# Fitting a nanobody to an S1 RNA-binding domain

Aromatic rings and aliphatic side chains mingle with polar groups at this site on an S1 RNA-binding domain-containing protein from Tenacibaculum. A nanobody must cover the greasy patches without crowding them or stranding polar atoms away from water.

Target: MTNKRTIANWEKLKLEIQIGDILYGEVFKVEPYGVYVDINKDFYGIVLAPYIGKRNISLDEFPKLGEKLKVMVIHFSEFNGEFTYVSLSMKKDDIH

Starting nanobody: EVQLVESGGGLVQAGGSLRLSCVASGINLGSTMTAWYRQPPGNERDWVATIRGSELEYADSVKGRFTVSRDNAKNTLYLQMNSLEPEDTATYYCWDEQYLIWGQGTLVTVSS

A model of the two together, with the target as the first chain:
């Protein structure tokens, strides 16, 4: 199996983690809309900009490539089967 | 084909108002997370406002002056901008989580 981003693996992921779970992951891509996080699963997570923390945080204050984050699962983003990712928060209220 | 198209930008005096529109095609904006960002001249693209379902969030710099809304029947996201200040000068971009895509932007210039 060369493609791990399958419907079966997505359904398995949703059995392994749930909304409210705390995960630890590493930033592997940074965009103006958020940061991509390797959560050691077949699917990656994204912390979208509103969920990074303080409301006025600019791109230059985003987590950096390679930074390890404590995050909370807030949503399973399922679009057309191809843009599936785990939506994450690093807001203090969500991660304690 | 998936597309977001912003409109409504222009030149406005400080203290004035503008309403921006973002029309989506190829996707539905319904219950997804859709947002406005802005890129001031020579700066990075910064978050402005977000809507997800009935939940609204605003950057502190625009809170109380800007209002985000969505008309699901027209598949259109709006940004009502009041009490505009020169620091609001930027290209404003619509963004949607479904394809992690941007519109082409609409320029707002606020003169003093």
């Amino acid at each position: 199996m060369t493609n791990k981003r399958t419907i079966a693996n997505w359904e398995k992921l949703k059995l392994e983690i749930q909304i409210g779970d705390i995960l630890y992951g590493e930033v592997f891509k940074v965009e103006p809309y958020g940061v991509y996080v390797d959560i050691n699963k077949d699917f990656y997570g994204i912390v979208l900009a509103p969920y990074i923390g303080k409301r006025n945080i600019s791109l230059d204050e985003f987590p950096k490539l390679g930074e390890k984050l404590k995050v909370m699962v807030i949503h399973f983003s399922e679009f057309n089967g191809e843009f599936t990712y785990v939506s994450l928060s690093m807001k203090k209220d969500d991660i304690h | 084909e998936v597309q977001l198209v912003e409109s409504g930008g222009g030149l406005v005096q400080a203290g004035g108002s503008l309403r921006l529109s973002c029309v989506a095609s190829g996707i539905n904006l319904g219950s997804t997370m859709t947002a406005w960002y802005r890129q001031p001249p020579g700066n990075e693209r910064d978050w402005v406002a977000t809507i997800r379902g009935s939940e609204l969030e605003y950057a502190d710099s625009v809170k109380g002056r800007f209002t985000v809304s969505r008309d699901n029947a027209k598949n259109t996201l709006y940004l009502q901008m009041n009490s505009l200040e020169p620091e609001d000068t930027a290209t404003y971009y619509c963004w949607d989580e479904q394809y992690l895509i941007w519109g082409q932007g609409t320029l707002v210039t606020v003169s003093s």

Structures and binding effects here are computed, so treat them as plausible estimates rather than measurements. Numbering is sequential along each chain. Every change is to the nanobody, and the parent is the best design so far.

## T50I/L100Q

Problem: T50 in CDR2 touches target P50, while L100 in CDR3 rests against target Y33, I46 and Y85. How does this mutant fare?

Solution: Predicted affinity is lower, and no reliable pose emerges. Glutamine may suit those hydrophobic neighbours poorly, though T50I could contribute.

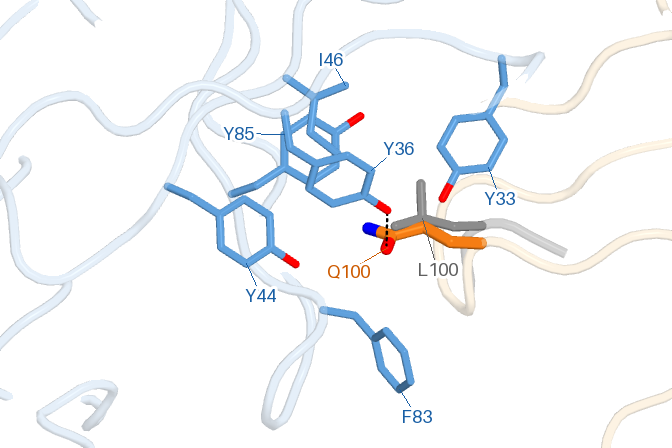
L100Q near target Y33, I46 and Y85, with the old side chain gray, the new one orange and target residues blue. Dashes in these pictures mark polar contacts in a single prediction; the text follows the consensus of the predictions, so the two can differ.

## Y58D/L100I

Problem: Y58 in CDR2 grazes target R55, and L100 meets target Y33, I46 and Y85. What do aspartate and isoleucine do?

Solution: They are predicted to impair binding. The placement is uncertain, so neither the new charge nor the altered branching can be singled out.

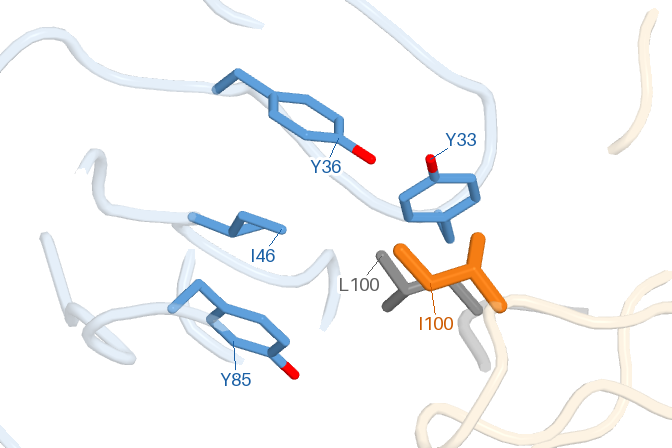
L100I with target Y33, Y36, I46 and Y85.

## W95V/Y99P

Problem: In CDR3, W95 lies against target Y33 and L48, and Y99 brushes target N80. What happens without these rings?

Solution: The mutant falls far behind in the prediction, with no dependable pose. Valine probably covers less surface, and proline may distort the loop.

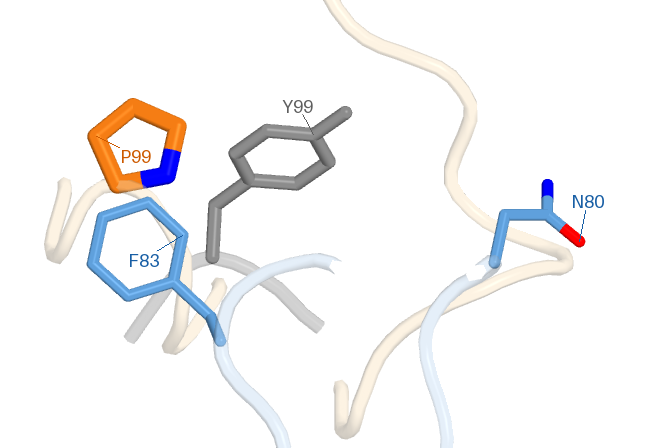
Y99P with target N80 and F83.

## R52V/Y58V

Problem: In CDR2, R52 skims target Y51, H75 and S87, and Y58 grazes target R55. How do valines compare?

Solution: They are predicted to be tolerated, and the parent stays. V52 has no lasting contact and V58 brushes target N56, suggesting that the original side chains contribute little here.

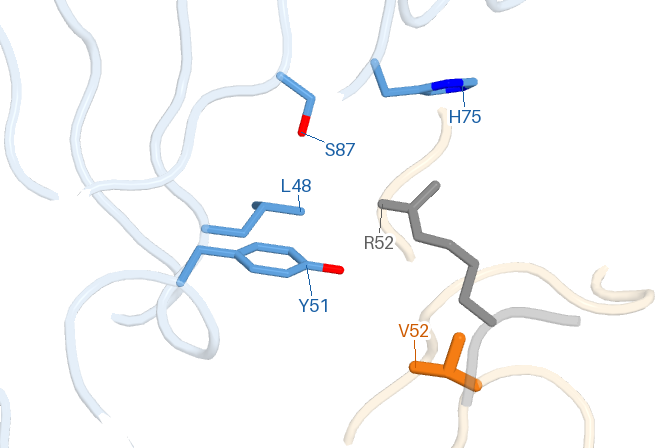
R52V with target L48, Y51, H75 and S87.

## Y58F/L100I

Problem: Y58 lightly touches target R55, while L100 contacts target Y33, I46 and Y85. Do conservative changes matter?

Solution: The mutant ranks lower. F58 still grazes target R55, but I100 loses target I46. Since position 58 has already accepted valine, isoleucine's shape is the likelier cause.

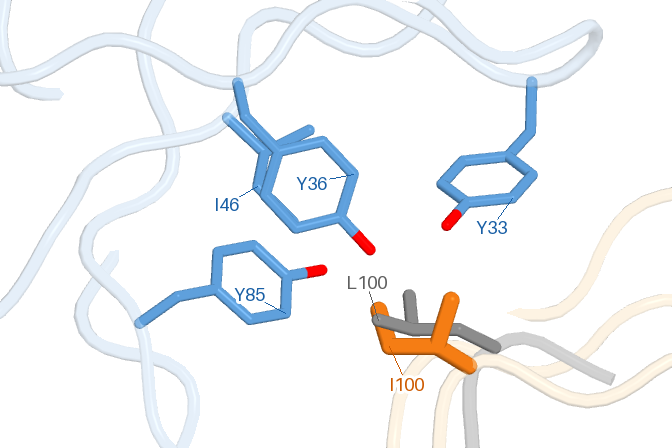
L100I with target Y33, Y36, I46 and Y85.

## M33L

Problem: M33 in CDR1 sits against target L48, P50 and Y51. What does leucine do?

Solution: It is predicted to be advantageous, and this mutant becomes the parent. L33 keeps target L48 and Y51. Nanobody R52 gains target H75, E97 hydrogen-bonds to target S77, and L100 trades target I46 and Y85 for F83. The less flexible leucine may seat the interface better.

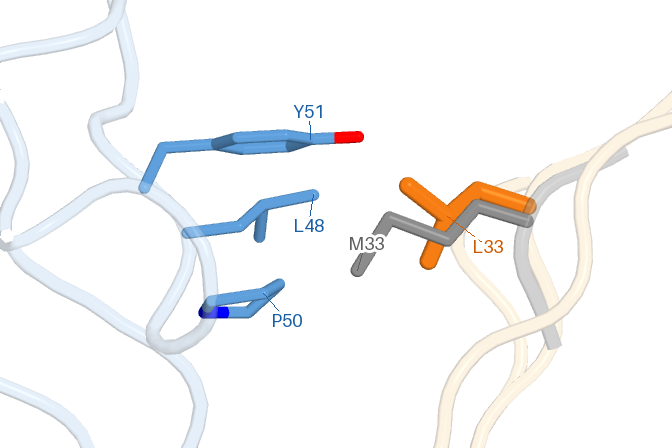
M33L with target L48, P50 and Y51.

## L100V

Problem: L100 now touches target Y33 and F83. What follows from shortening it?

Solution: Predicted affinity is much lower, and the model finds no convincing pose. Valine is hydrophobic but probably too short to span these rings.

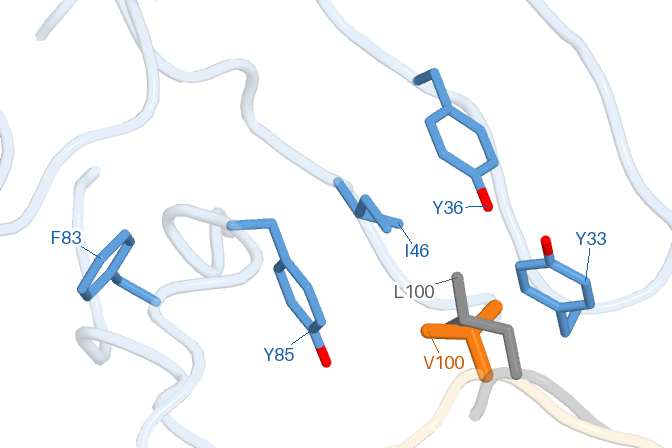
L100V with target Y33, Y36, I46, F83 and Y85.

## T32R

Problem: T32 in CDR1 leans on target F79. How does a long, charged side chain fare?

Solution: It is predicted to be severely damaging. R32 keeps target F79 and hydrogen-bonds to the backbone of target E78, but nanobody Y99 and L100 lose target F83. Accommodating arginine may disturb CDR3.

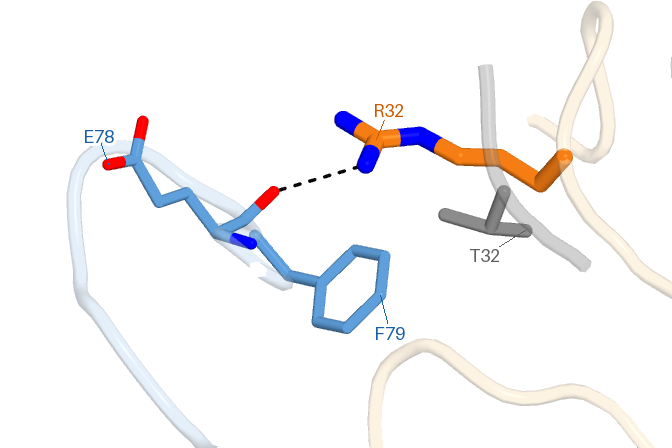
T32R with target E78 and F79.

## R52Q/E97A

Problem: R52 touches target H75, while E97 in CDR3 contacts target F79 and hydrogen-bonds to target S77 and Y85. What is the effect of neutralizing both?

Solution: The mutant comes out behind in the prediction. The pose shifts, Q52 only grazes target Y51, and A97 makes just a backbone hydrogen bond to target Y85. Losing glutamate's polar contacts is a plausible, unisolated cause.

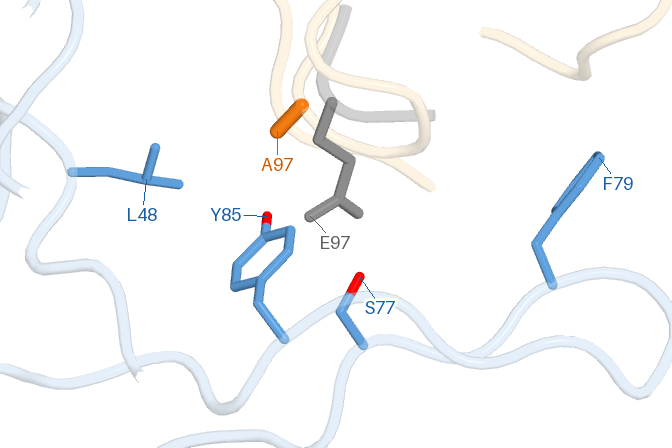
E97A with target L48, S77, F79 and Y85.

## T50S/A59E

Problem: In CDR2, T50 rests on target P50 and A59 brushes target N56. What do serine and glutamate bring?

Solution: Predicted affinity is about level, so neither is kept. S50 loosens from target P50, E59 settles against target N56, and nanobody D60 forms a salt bridge with target R55. Gains and losses may cancel.

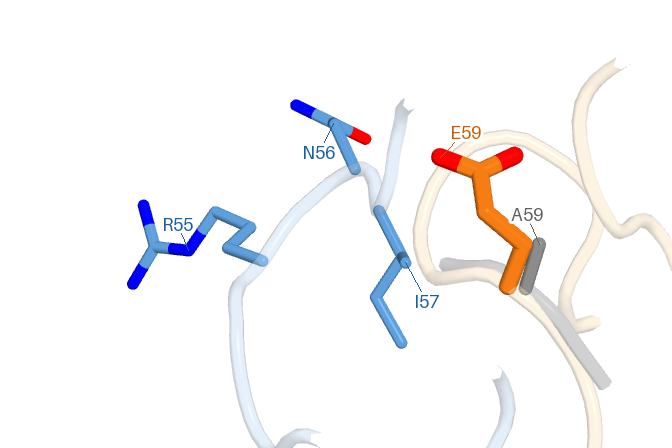
A59E with target R55, N56 and I57.

## T32L

Problem: T32 contacts target F79. How does a larger hydrophobic residue compare?

Solution: It ranks far lower. L32 leaves target F79 and only skims H75, while nanobody Y37 loses its hydrogen bond to the backbone of target Y33. Together with arginine, this suggests a size limit.

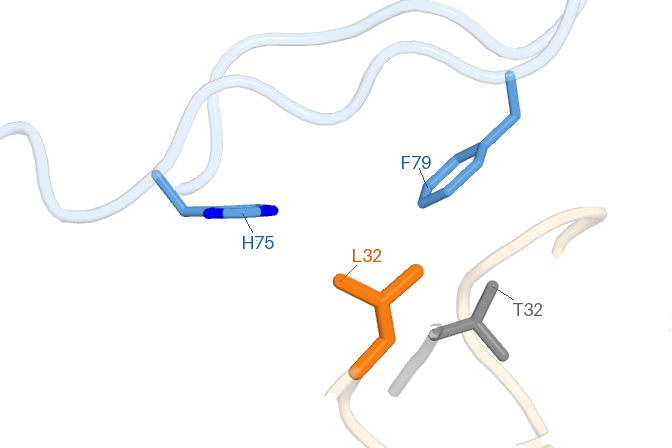
T32L with target H75 and F79.

## Y58L

Problem: Y58 has no persistent target contact in this parent. What does leucine do?

Solution: The change is predicted to be neutral and is not kept. L58 hydrogen-bonds to target R55 through backbone, an interaction that needs no particular side chain.

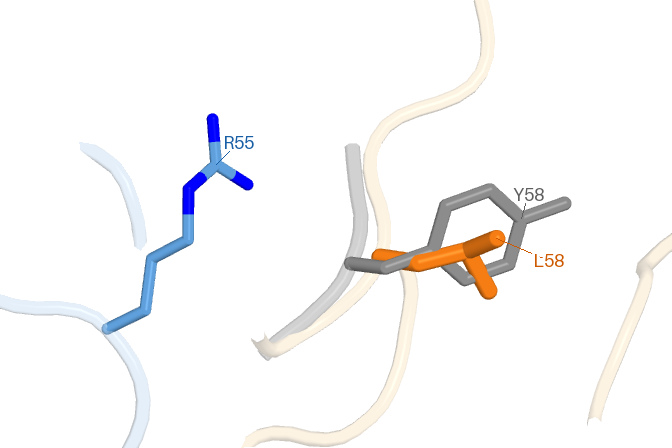
Y58L with target R55.

## T32S/L100F

Problem: T32 touches target F79, and L100 touches target Y33 and F83. What happens when one shrinks and the other grows?

Solution: The pair is predicted to improve binding and joins M33L in the new parent. S32 retains target F79, while F100 reaches target Y33, Y36, I46, F83 and Y85. Its ring plausibly fills this aromatic patch, although neither change is tested alone.

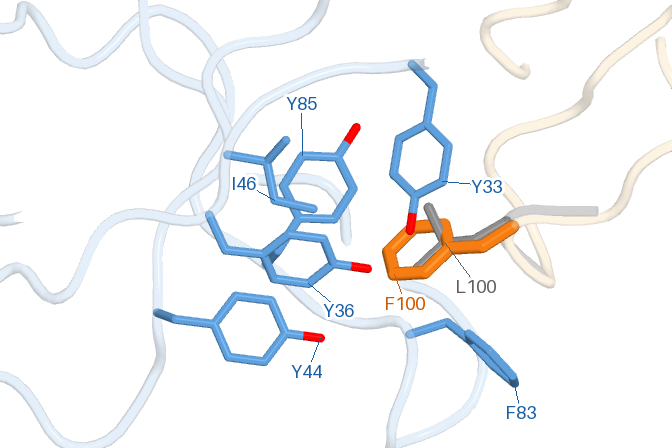
L100F with target Y33, Y36, I46, F83 and Y85.

## R52P/Y99R

Problem: R52 contacts target H75, while Y99 hydrogen-bonds to target N80 and lies against F83. How do proline and arginine fare?

Solution: Predicted affinity is far lower, with no trustworthy pose. Proline could strain CDR2, or arginine could replace the ring contact poorly.

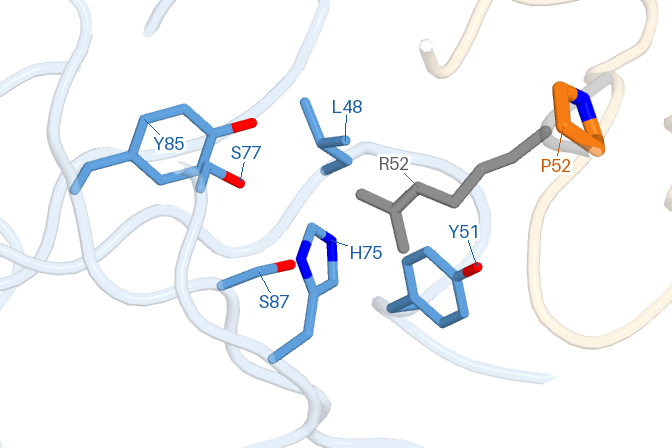
R52P with target L48, Y51, H75, S77, Y85 and S87.

## L29I/Y99F

Problem: L29 in CDR1 has no stable target contact, while Y99 engages target N80 and F83. Do these changes matter?

Solution: The mutant ranks about equally, and the parent stays. I29 remains unengaged, and F99 keeps target F83 without the bond to N80, so the hydroxyl appears dispensable.

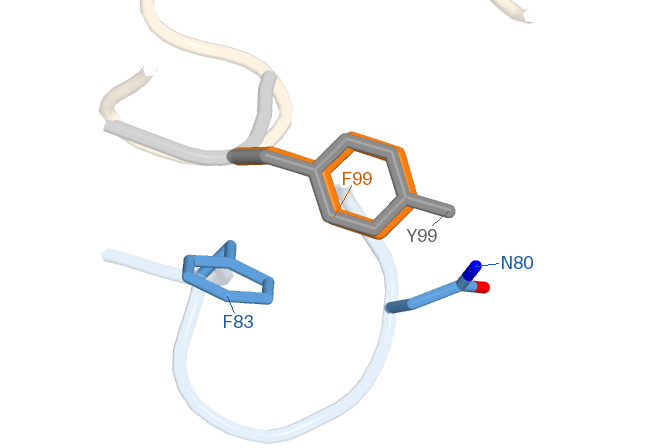
Y99F with target N80 and F83.

## E97Y

Problem: E97 touches target F79 and hydrogen-bonds to target Y85. What does an aromatic ring do here?

Solution: It is predicted to impair binding greatly. The pose shifts, Y97 meets target Y33, L48 and P50 instead, and nanobody L33 and Y37 lose their partners, target L48 and Y33. The ring seems to displace established contacts.

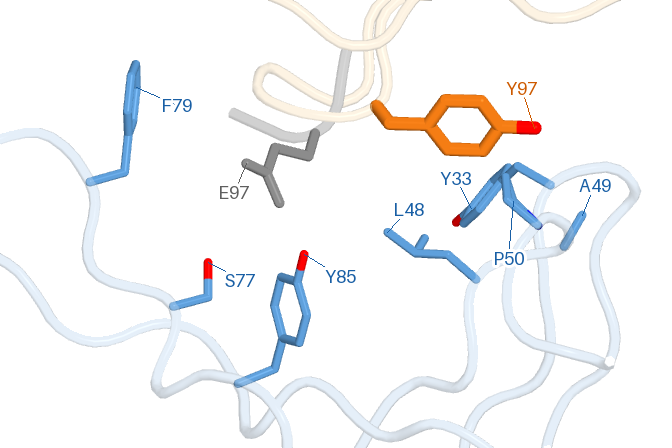
E97Y with target Y33, L48, P50, F79 and Y85.

## R52H/W95Y

Problem: R52 meets target H75, and W95 covers target Y33 and L48. How do histidine and tyrosine compare?

Solution: The mutant comes out far behind in the prediction, without a credible pose. Position 52 has accepted valine, so losing tryptophan's broad ring is the likelier explanation.

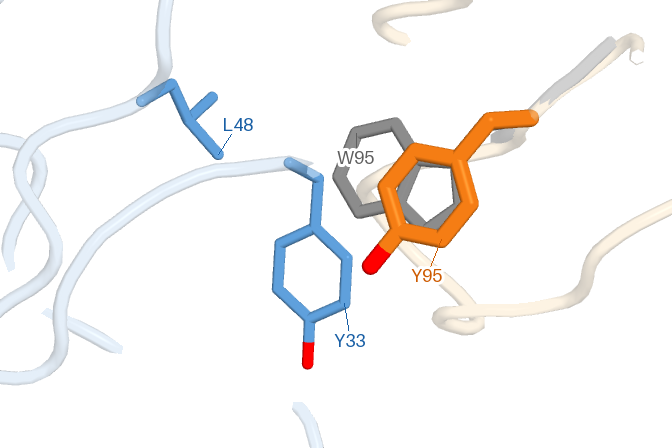
W95Y, laid onto the parent's pose, with target Y33 and L48.

## What the target wants

The best design carries T32S/M33L/L100F and ranks far above the start, with a moderately confident predicted interface.

Final nanobody: EVQLVESGGGLVQAGGSLRLSCVASGINLGSSLTAWYRQPPGNERDWVATIRGSELEYADSVKGRFTVSRDNAKNTLYLQMNSLEPEDTATYYCWDEQYFIWGQGTLVTVSS

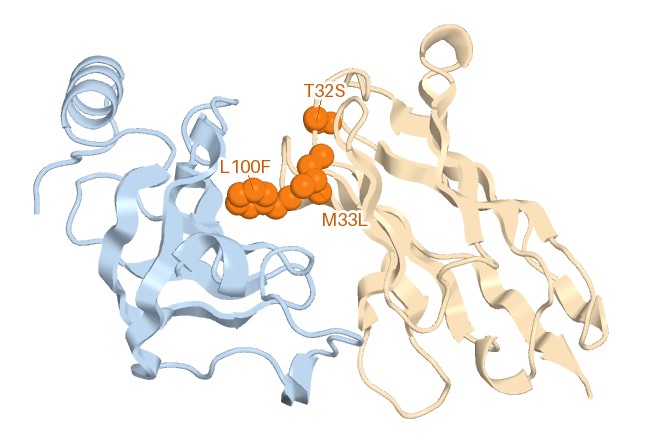
The final complex, with the target pale blue, the nanobody pale orange and changed side chains as orange spheres.

The predictions favor large rings in CDR3: W95 against target Y33 and L48, an aromatic residue at 99 beside target F83, and F100 among target Y33, Y36, I46, F83 and Y85. They also favor E97 bonding to target Y85, L33 against target L48, and a small residue at 32 beside target F79. Framework Y37, W47 and W102 add contacts around target P32, Y33 and P50, and D60 pairs with target R55, though none of these is varied. Position 58 appears fairly permissive.

The predictions argue against bulk at 32, tyrosine at 97 and valine at 100. Less certainly, since these come in pairs, they disfavor replacing W95, glutamine or isoleucine at 100, alanine at 97, and proline at 52 or 99.